Side-chain changes in a minibinder against PTS sugar transporter subunit IIA

The target is PTS sugar transporter subunit IIA from Eubacteriales, possibly a single domain of it: MSELKMKTNEELILLRQTFRDSAQAIGTLANLAKGQGLVEDLYIERIQQRELEYPTGLEMPVPLAIPHIADGCNQPFVSIATLEKPVAFKSMDRSGDDVMVKIIFLFGILDPKSQLAVLRRFAAAFADKEAVERLLAAERPADLLRELNQILEGLLSIG

The starting design is a 79-residue minibinder: HLTEEELVELIKELKPLVAVTRVRYENALKAWQDYKAQHPGDHKKIGELLHNAERALIKFGLAKGALAEAKRQLAAARQ

Folding the sequences together gives this model.
């Protein structure tokens, strides 16, 4: 059982967004986090570089991306975007392939062991297609948070 | 949607996949831990090994989740 809790709130959630590409999506979410003091400019720069080097597109039952880095992160957090139109992220598993993601979980975790613990929870939870479809169906950030808190029980600090 | 028979066959395939992906994750995790302990200043290689462990962990989690979901669907089909 993880002692880690990731901060999130309605202002870190964007619903039914349209982005040109993965870089714009990542930058937009990272800037929400910066606006709350959760990350520094270094995070914004380094997370773009990390996504290019270590892509995070995942061909889950609902395709998704999990861009993340510890550099420039002031505290654990997650920021989320659901997408009106899928955005291409490079695949974590299949080098060079595109994953047309429908939802993005951008996060920062300071400790590598805690980062692996969070990824374990994400992988297990997001294999459930219906659970992620409920996130996509959310009409308001509060509804998405409620559903996410059920899926990731014990992992979030909402506020 | 899968029939009861299709779900049984799927579960038979997923069980060994869970076992294989678990071993691959455990190996990747050990490689990262061991290298970090022996070469703590080699941040580039440590980062590569952490990434590899992350990839292996995701594959293991996907296999586990798929198996759990198939079992839930089979139980529902047998009601």
């Amino acid at each position: 059982m993880s002692e880690l809790k990731m901060k999130t709130n309605e202002e870190l959630i964007l619903l039914r967004q349209t982005f040109r590409d993965s870089a714009q999506a990542i930058g937009t979410l990272a800037n929400l986090a910066k606006g709350q003091g959760l990350v520094e400019d270094l995070y914004i720069e380094r997370i773009q570089q990390r996504e290019l080097e270590y892509p995070t597109g995942l061909e889950m039952p609902v395709p998704l991306a999990i861009p993340h880095i510890a550099d420039g992160c002031n505290q654990p957090f997650v920021s989320i975007a659901t997408l009106e139109k899928p955005v291409a992220f490079k695949s974590m598993d299949r080098s060079g392939d595109d994953v047309m993601v429908k939802i993005i979980f951008l996060f920062g975790i300071l400790d590598p062991k805690s980062q692996l613990a969070v990824l374990r929870r994400f992988a297990a939870a997001f294999a459930d297609k219906e659970a992620v479809e409920r996130l996509l169906a959310a009409e308001r950030p509060a509804d998405l948070l409620r559903e996410l808190n059920q899926i990731l029980e014990g992992l979030l600090s909402i506020g | 949607h899968l029939t009861e028979e299709e779900l049984v066959e799927l579960i038979k395939e997923l069980k060994p996949l869970v076992a294989v992906t678990r071993v691959r994750y455990e190996n990747a995790l050990k490689a990262w831990q061991d290298y970090k302990a022996q070469h703590p200043g080699d941040h580039k290689k440590i980062g590569e090994l952490l990434h590899n462990a992350e990839r292996a962990l995701i594959k293991f989690g996907l296999a586990k989740g798929a198996l759990a979901e198939a079992k839930r669907q089979l139980a529902a089909a047998r009601q």

The site includes a helical stretch of the target from Pro112 to Ala127, along with helical Arg50 and loop residues such as Tyr54, Leu58, Met60, His68 and Met92. The binder meets it mainly through helix 2. All structures and binding outcomes here are computed, and none is measured. Each trial alters the current lead, the best design so far.

What happens when I58L rearranges a side chain on binder helix 2? Predicted affinity stays about level, and the starting design remains the current lead. Ile58 rests against target Leu58 and Met92. Leucine keeps both and also reaches target Ile66 and Ala123, but the wider contact brings no clear benefit.

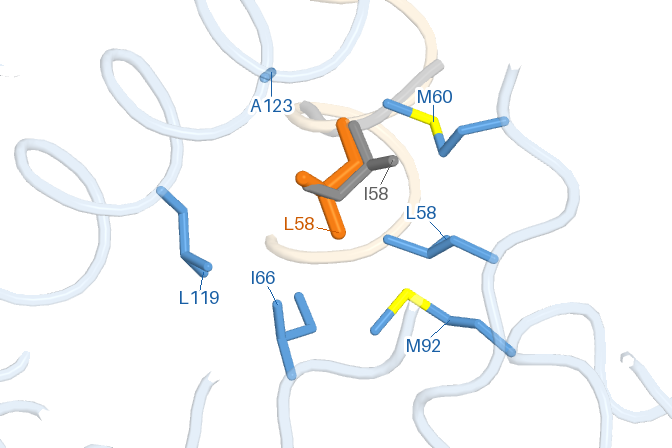
I58L, with the old side chain gray, the new one orange and target residues, including Leu58, Ile66, Met92 and Ala123, blue. In every panel, a dashed line is a polar contact in that particular model; only those that persist from model to model count as bonds in the text.

Does the charge reversal E48R on helix 2 matter? Predicted binding hardly moves, so the change is dropped. Glutamate and arginine both only graze target Tyr54, which probably leaves either charge with little to do.

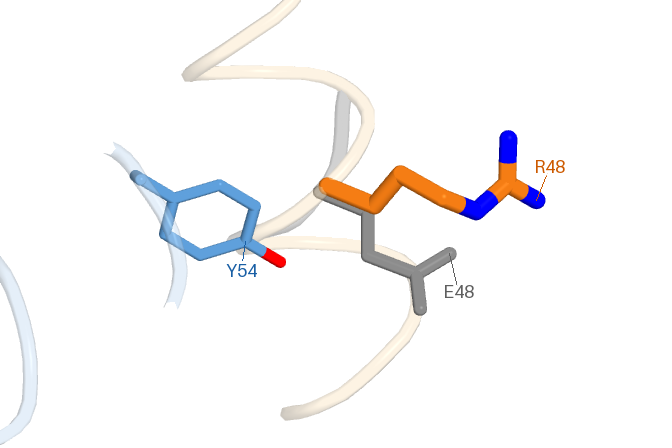
E48R beside target Tyr54.

How does L50F on helix 2 fare? It is predicted to boost binding and becomes the current lead. Binder Leu50 touches target Leu116, while phenylalanine spans Pro112, Gln115 and Leu116. The broad ring plausibly covers this largely nonpolar patch better, even though binder Trp32 loses its own contact with Leu116.

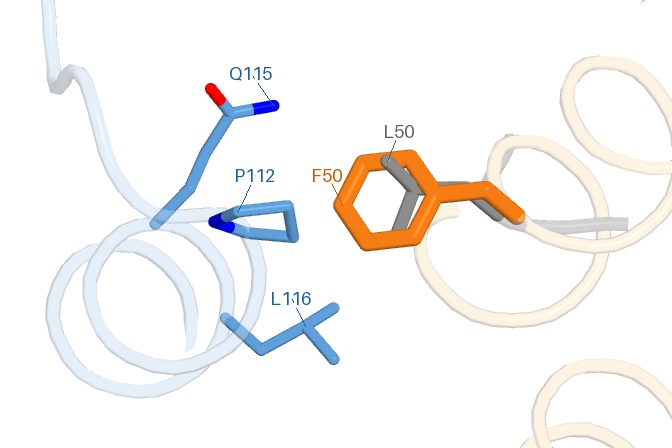
L50F with target Pro112, Gln115 and Leu116.

What does E69K do farther along helix 2? Predicted affinity rises, and the change is kept. Binder Glu69 has no stable partner, though in the starting design it lies near the similarly charged target Asp128. Lysine sits against Asp128 and forms salt bridges with it and target Glu130, suggesting that positive charge suits this acidic edge.

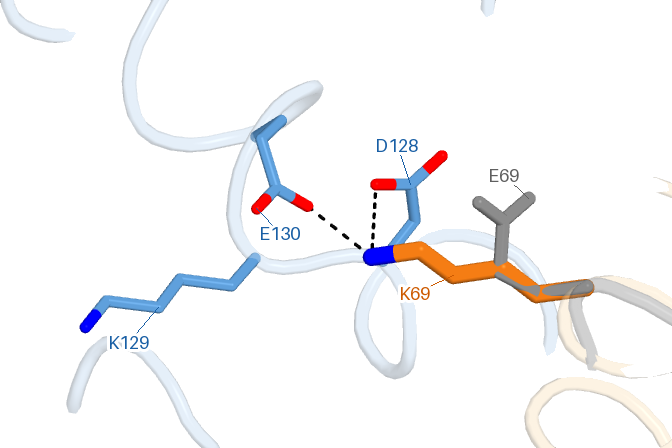
E69K near target Asp128, Lys129 and Glu130, with the old binder laid onto the new pose.

What follows when G61I adds a side chain to helix 2? Predicted affinity increases, making this the current lead. Glycine only skims target Arg120, Ala123 and Ala124, whereas isoleucine settles against them, probably filling space above the small alanines. The gain comes although binder Leu62 loses target Ala127 and binder Lys69 loses its packing and salt bridge with Asp128.

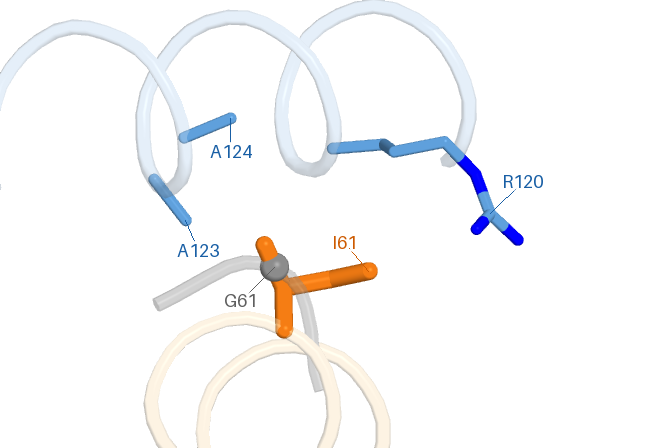
G61I facing target Arg120, Ala123 and Ala124.

How does the shorter side chain of I58V compare? It scores about level with the current lead, so Ile58 stays. Valine still reaches target Leu58 and Met92, and the extra carbon of isoleucine appears dispensable.

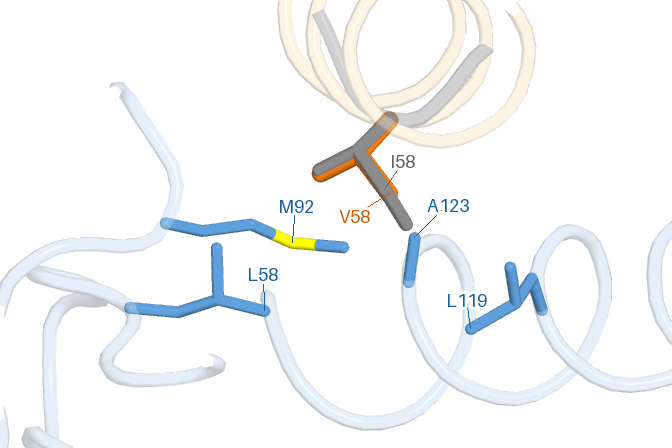
I58V among target Leu58, Met92, Leu119 and Ala123.

What is the effect of F50D? Predicted affinity falls sharply, and Phe50 is retained. Aspartate makes a hydrogen bond to target Gln115 but gives up the ring's packing on Pro112, Gln115 and Leu116. Binder His51 also trades target Arg50 for Met92. The new bond probably cannot repay the lost packing and the cost of placing a charge against a nonpolar surface.

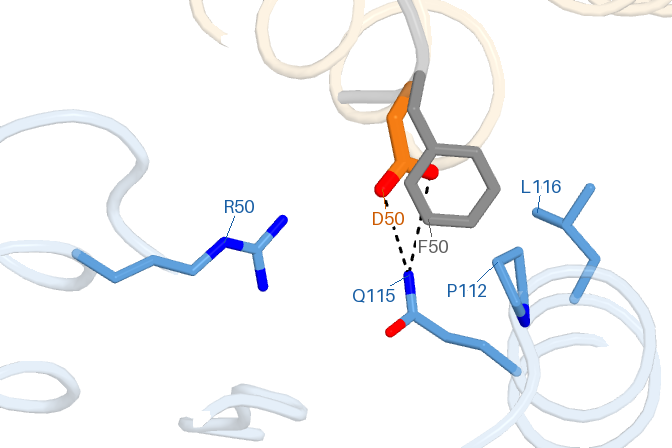
F50D with target Arg50, Pro112, Gln115 and Leu116.

Does A37K on helix 1 make a difference? Predicted binding is essentially unchanged, and alanine stays. Neither residue holds a lasting contact with the target. Binder Ile58 picks up target Ala123, with no evident benefit.

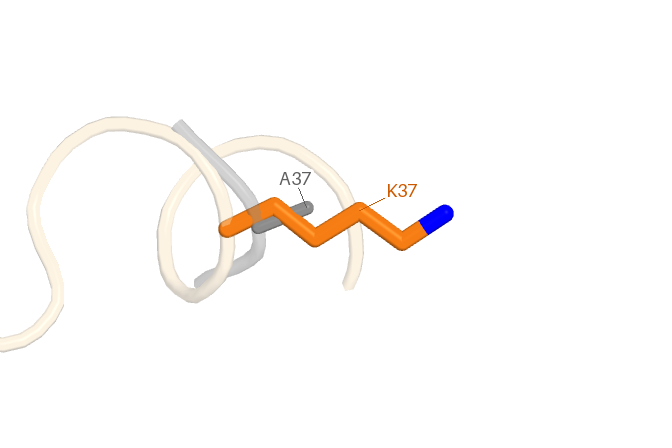
A37K, with no target residue close enough to be drawn.

What comes of E48T? Predicted affinity holds steady, and the change is set aside. Threonine forms a hydrogen bond to target Tyr54, which glutamate only brushes. The bond may simply replace one made with water, yielding little net gain.

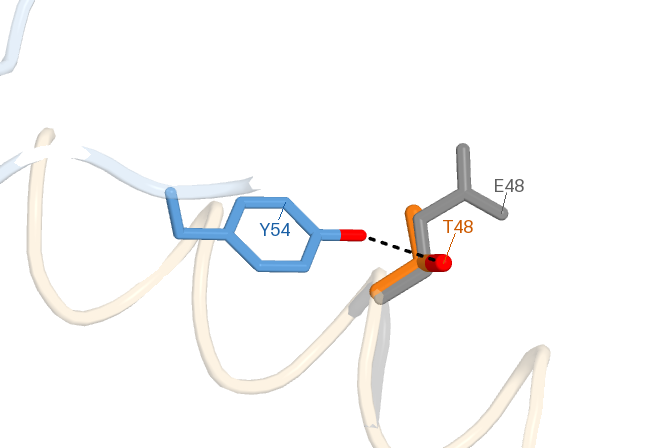
E48T next to target Tyr54.

How does I58L fare now that Phe50, Ile61 and Lys69 are in place? This time it is predicted to diminish binding, so Ile58 remains. Both side chains touch target Leu58 and Met92, and the contacts do not explain the loss. Leucine no longer reaches Ile66 and Ala123 as it does in the first trial, so its shape may fit the altered interface less well.

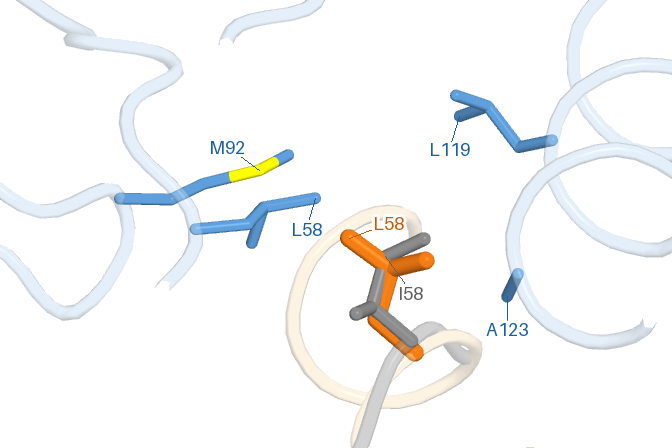
I58L with target Leu58, Met92, Leu119 and Ala123.

Where does I61A rank? It scores below the current lead and is dropped. Isoleucine lies against target Arg120, Ala123 and Ala124, while alanine makes only glancing contact with Arg120 and Ala123. Like glycine, it seems too small to fill the space.

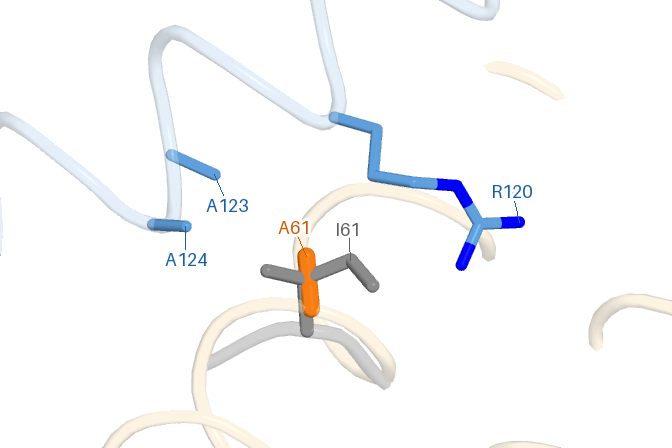
I61A opposite target Arg120, Ala123 and Ala124.

What does L62V on helix 2 do? Predicted affinity is little changed, and Leu62 stays. Either residue meets target Met60, and binder Ile58 gains target Ala123. A smaller nonpolar side chain appears sufficient here.

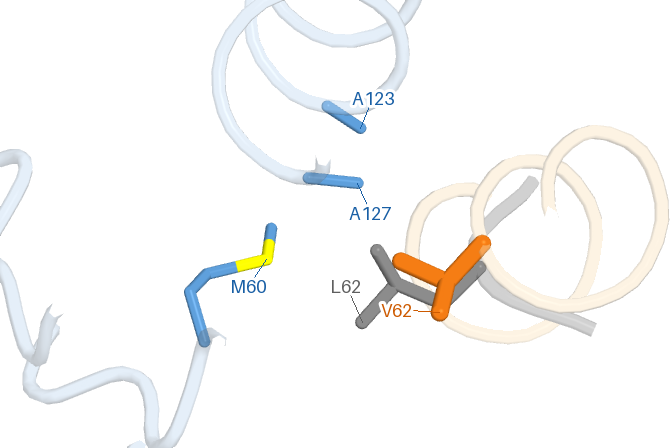
L62V near target Met60, Ala123 and Ala127.

How does the design respond to H51L on helix 2? Predicted affinity decreases steeply, so histidine is kept. His51 lies against target Arg50 and Tyr54, but leucine holds only Tyr54. A flat, polar ring probably suits these charged and aromatic neighbours better than an aliphatic group does.

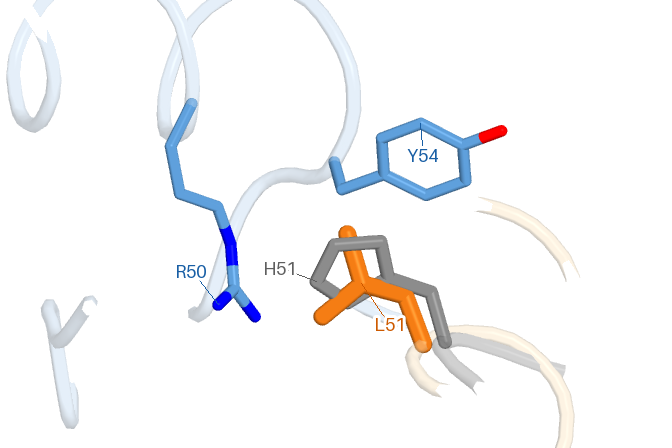
H51L beside target Arg50 and Tyr54.

What about the opposite exchange, L57H, on the same helix? It is expected to hurt binding badly and is rejected. Binder Leu57 nestles against target Leu116 and Arg120. Histidine retains only Leu116, and binder Ile58 also loses target Leu58. The polar ring likely fits poorly on this stretch of helix and disturbs the packing next door.

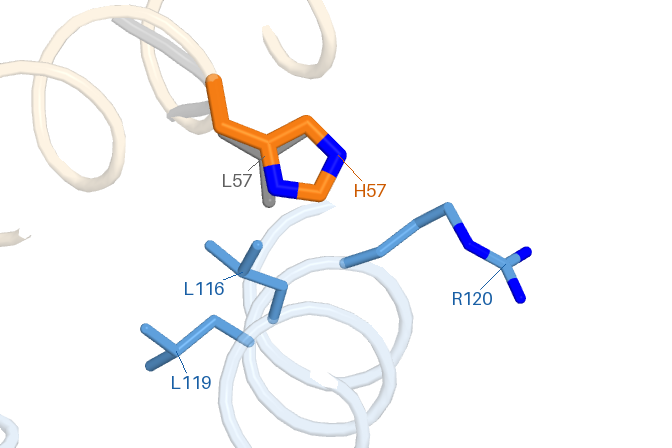
L57H with target Leu116, Leu119 and Arg120.

Where does I61V land? It scores about the same as the current lead, which keeps Ile61. Valine preserves the contacts with target Arg120, Ala123 and Ala124, while binder Ile58 adds Ala123. Set beside glycine and alanine, this suggests that valine supplies enough bulk for the patch.

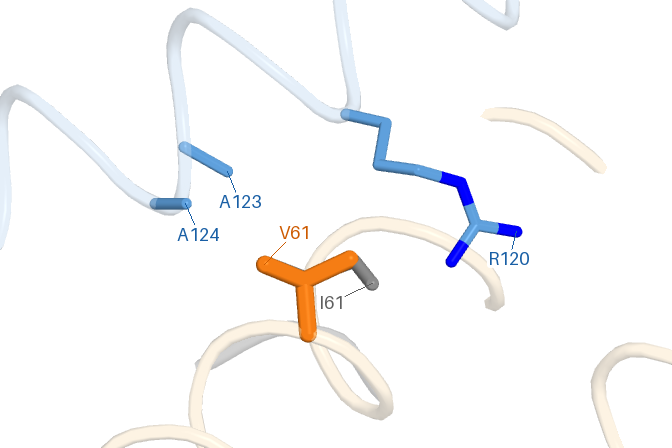
I61V facing target Arg120, Ala123 and Ala124.

What does the larger ring of Y25W do on helix 1? Predicted binding stays much the same, and the change is not carried forward. Tyrosine lightly touches target Leu116 and Arg120, whereas tryptophan rests firmly on Leu116, and binder Ile58 gains target Ala123. Extra cover may add little because binder Phe50 and Leu57 already engage Leu116.

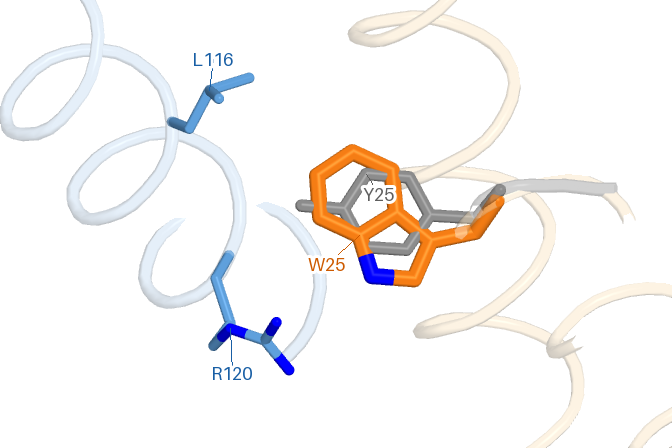
Y25W near target Leu116 and Arg120.

The best design overall carries L50F, G61I and E69K. It scores far above the start, and its interface is predicted with confidence. Its sequence is: HLTEEELVELIKELKPLVAVTRVRYENALKAWQDYKAQHPGDHKKIGELFHNAERALIKFILAKGALAKAKRQLAAARQ

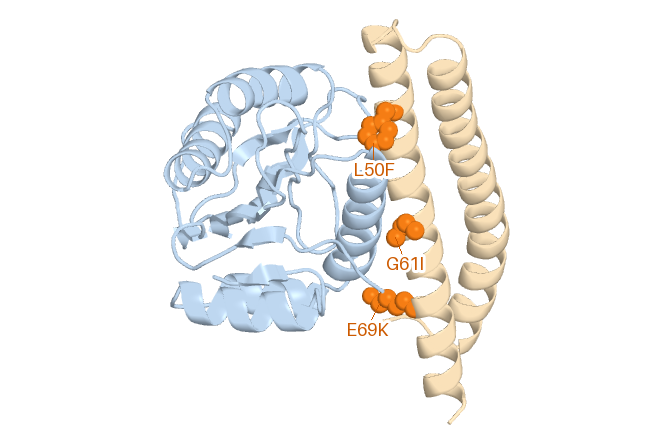
The final complex, with the target pale blue, the binder pale orange and the side chains that differ from the start as orange spheres.

Against this target, the predictions favor a largely nonpolar face on binder helix 2. It carries an aromatic ring at position 50 over target Pro112, Gln115 and Leu116, leucine at 57 against Leu116 and Arg120, and isoleucine or valine at 61 over Arg120, Ala123 and Ala124. Toward the target's loops, isoleucine or valine at binder position 58 meets Leu58 and Met92, and leucine or valine at 62 meets Met60.

Among polar residues, the predictions favor binder His51 against target Arg50 and Tyr54. They also prefer lysine to glutamate at 69, near the acidic edge, although its salt bridges are not a steady part of the final interface. Binder Glu54 forms a salt bridge with target Arg50 and hydrogen bonds with His68 and Gln115, but no trial tests its importance.

The changes most worth avoiding in the binder are aspartate at 50, leucine at 51 and histidine at 57, followed by very small residues at 61 and, in the final setting, leucine at 58. The changes tried at 25, 37 and 48 make little predicted difference, even when they add a contact.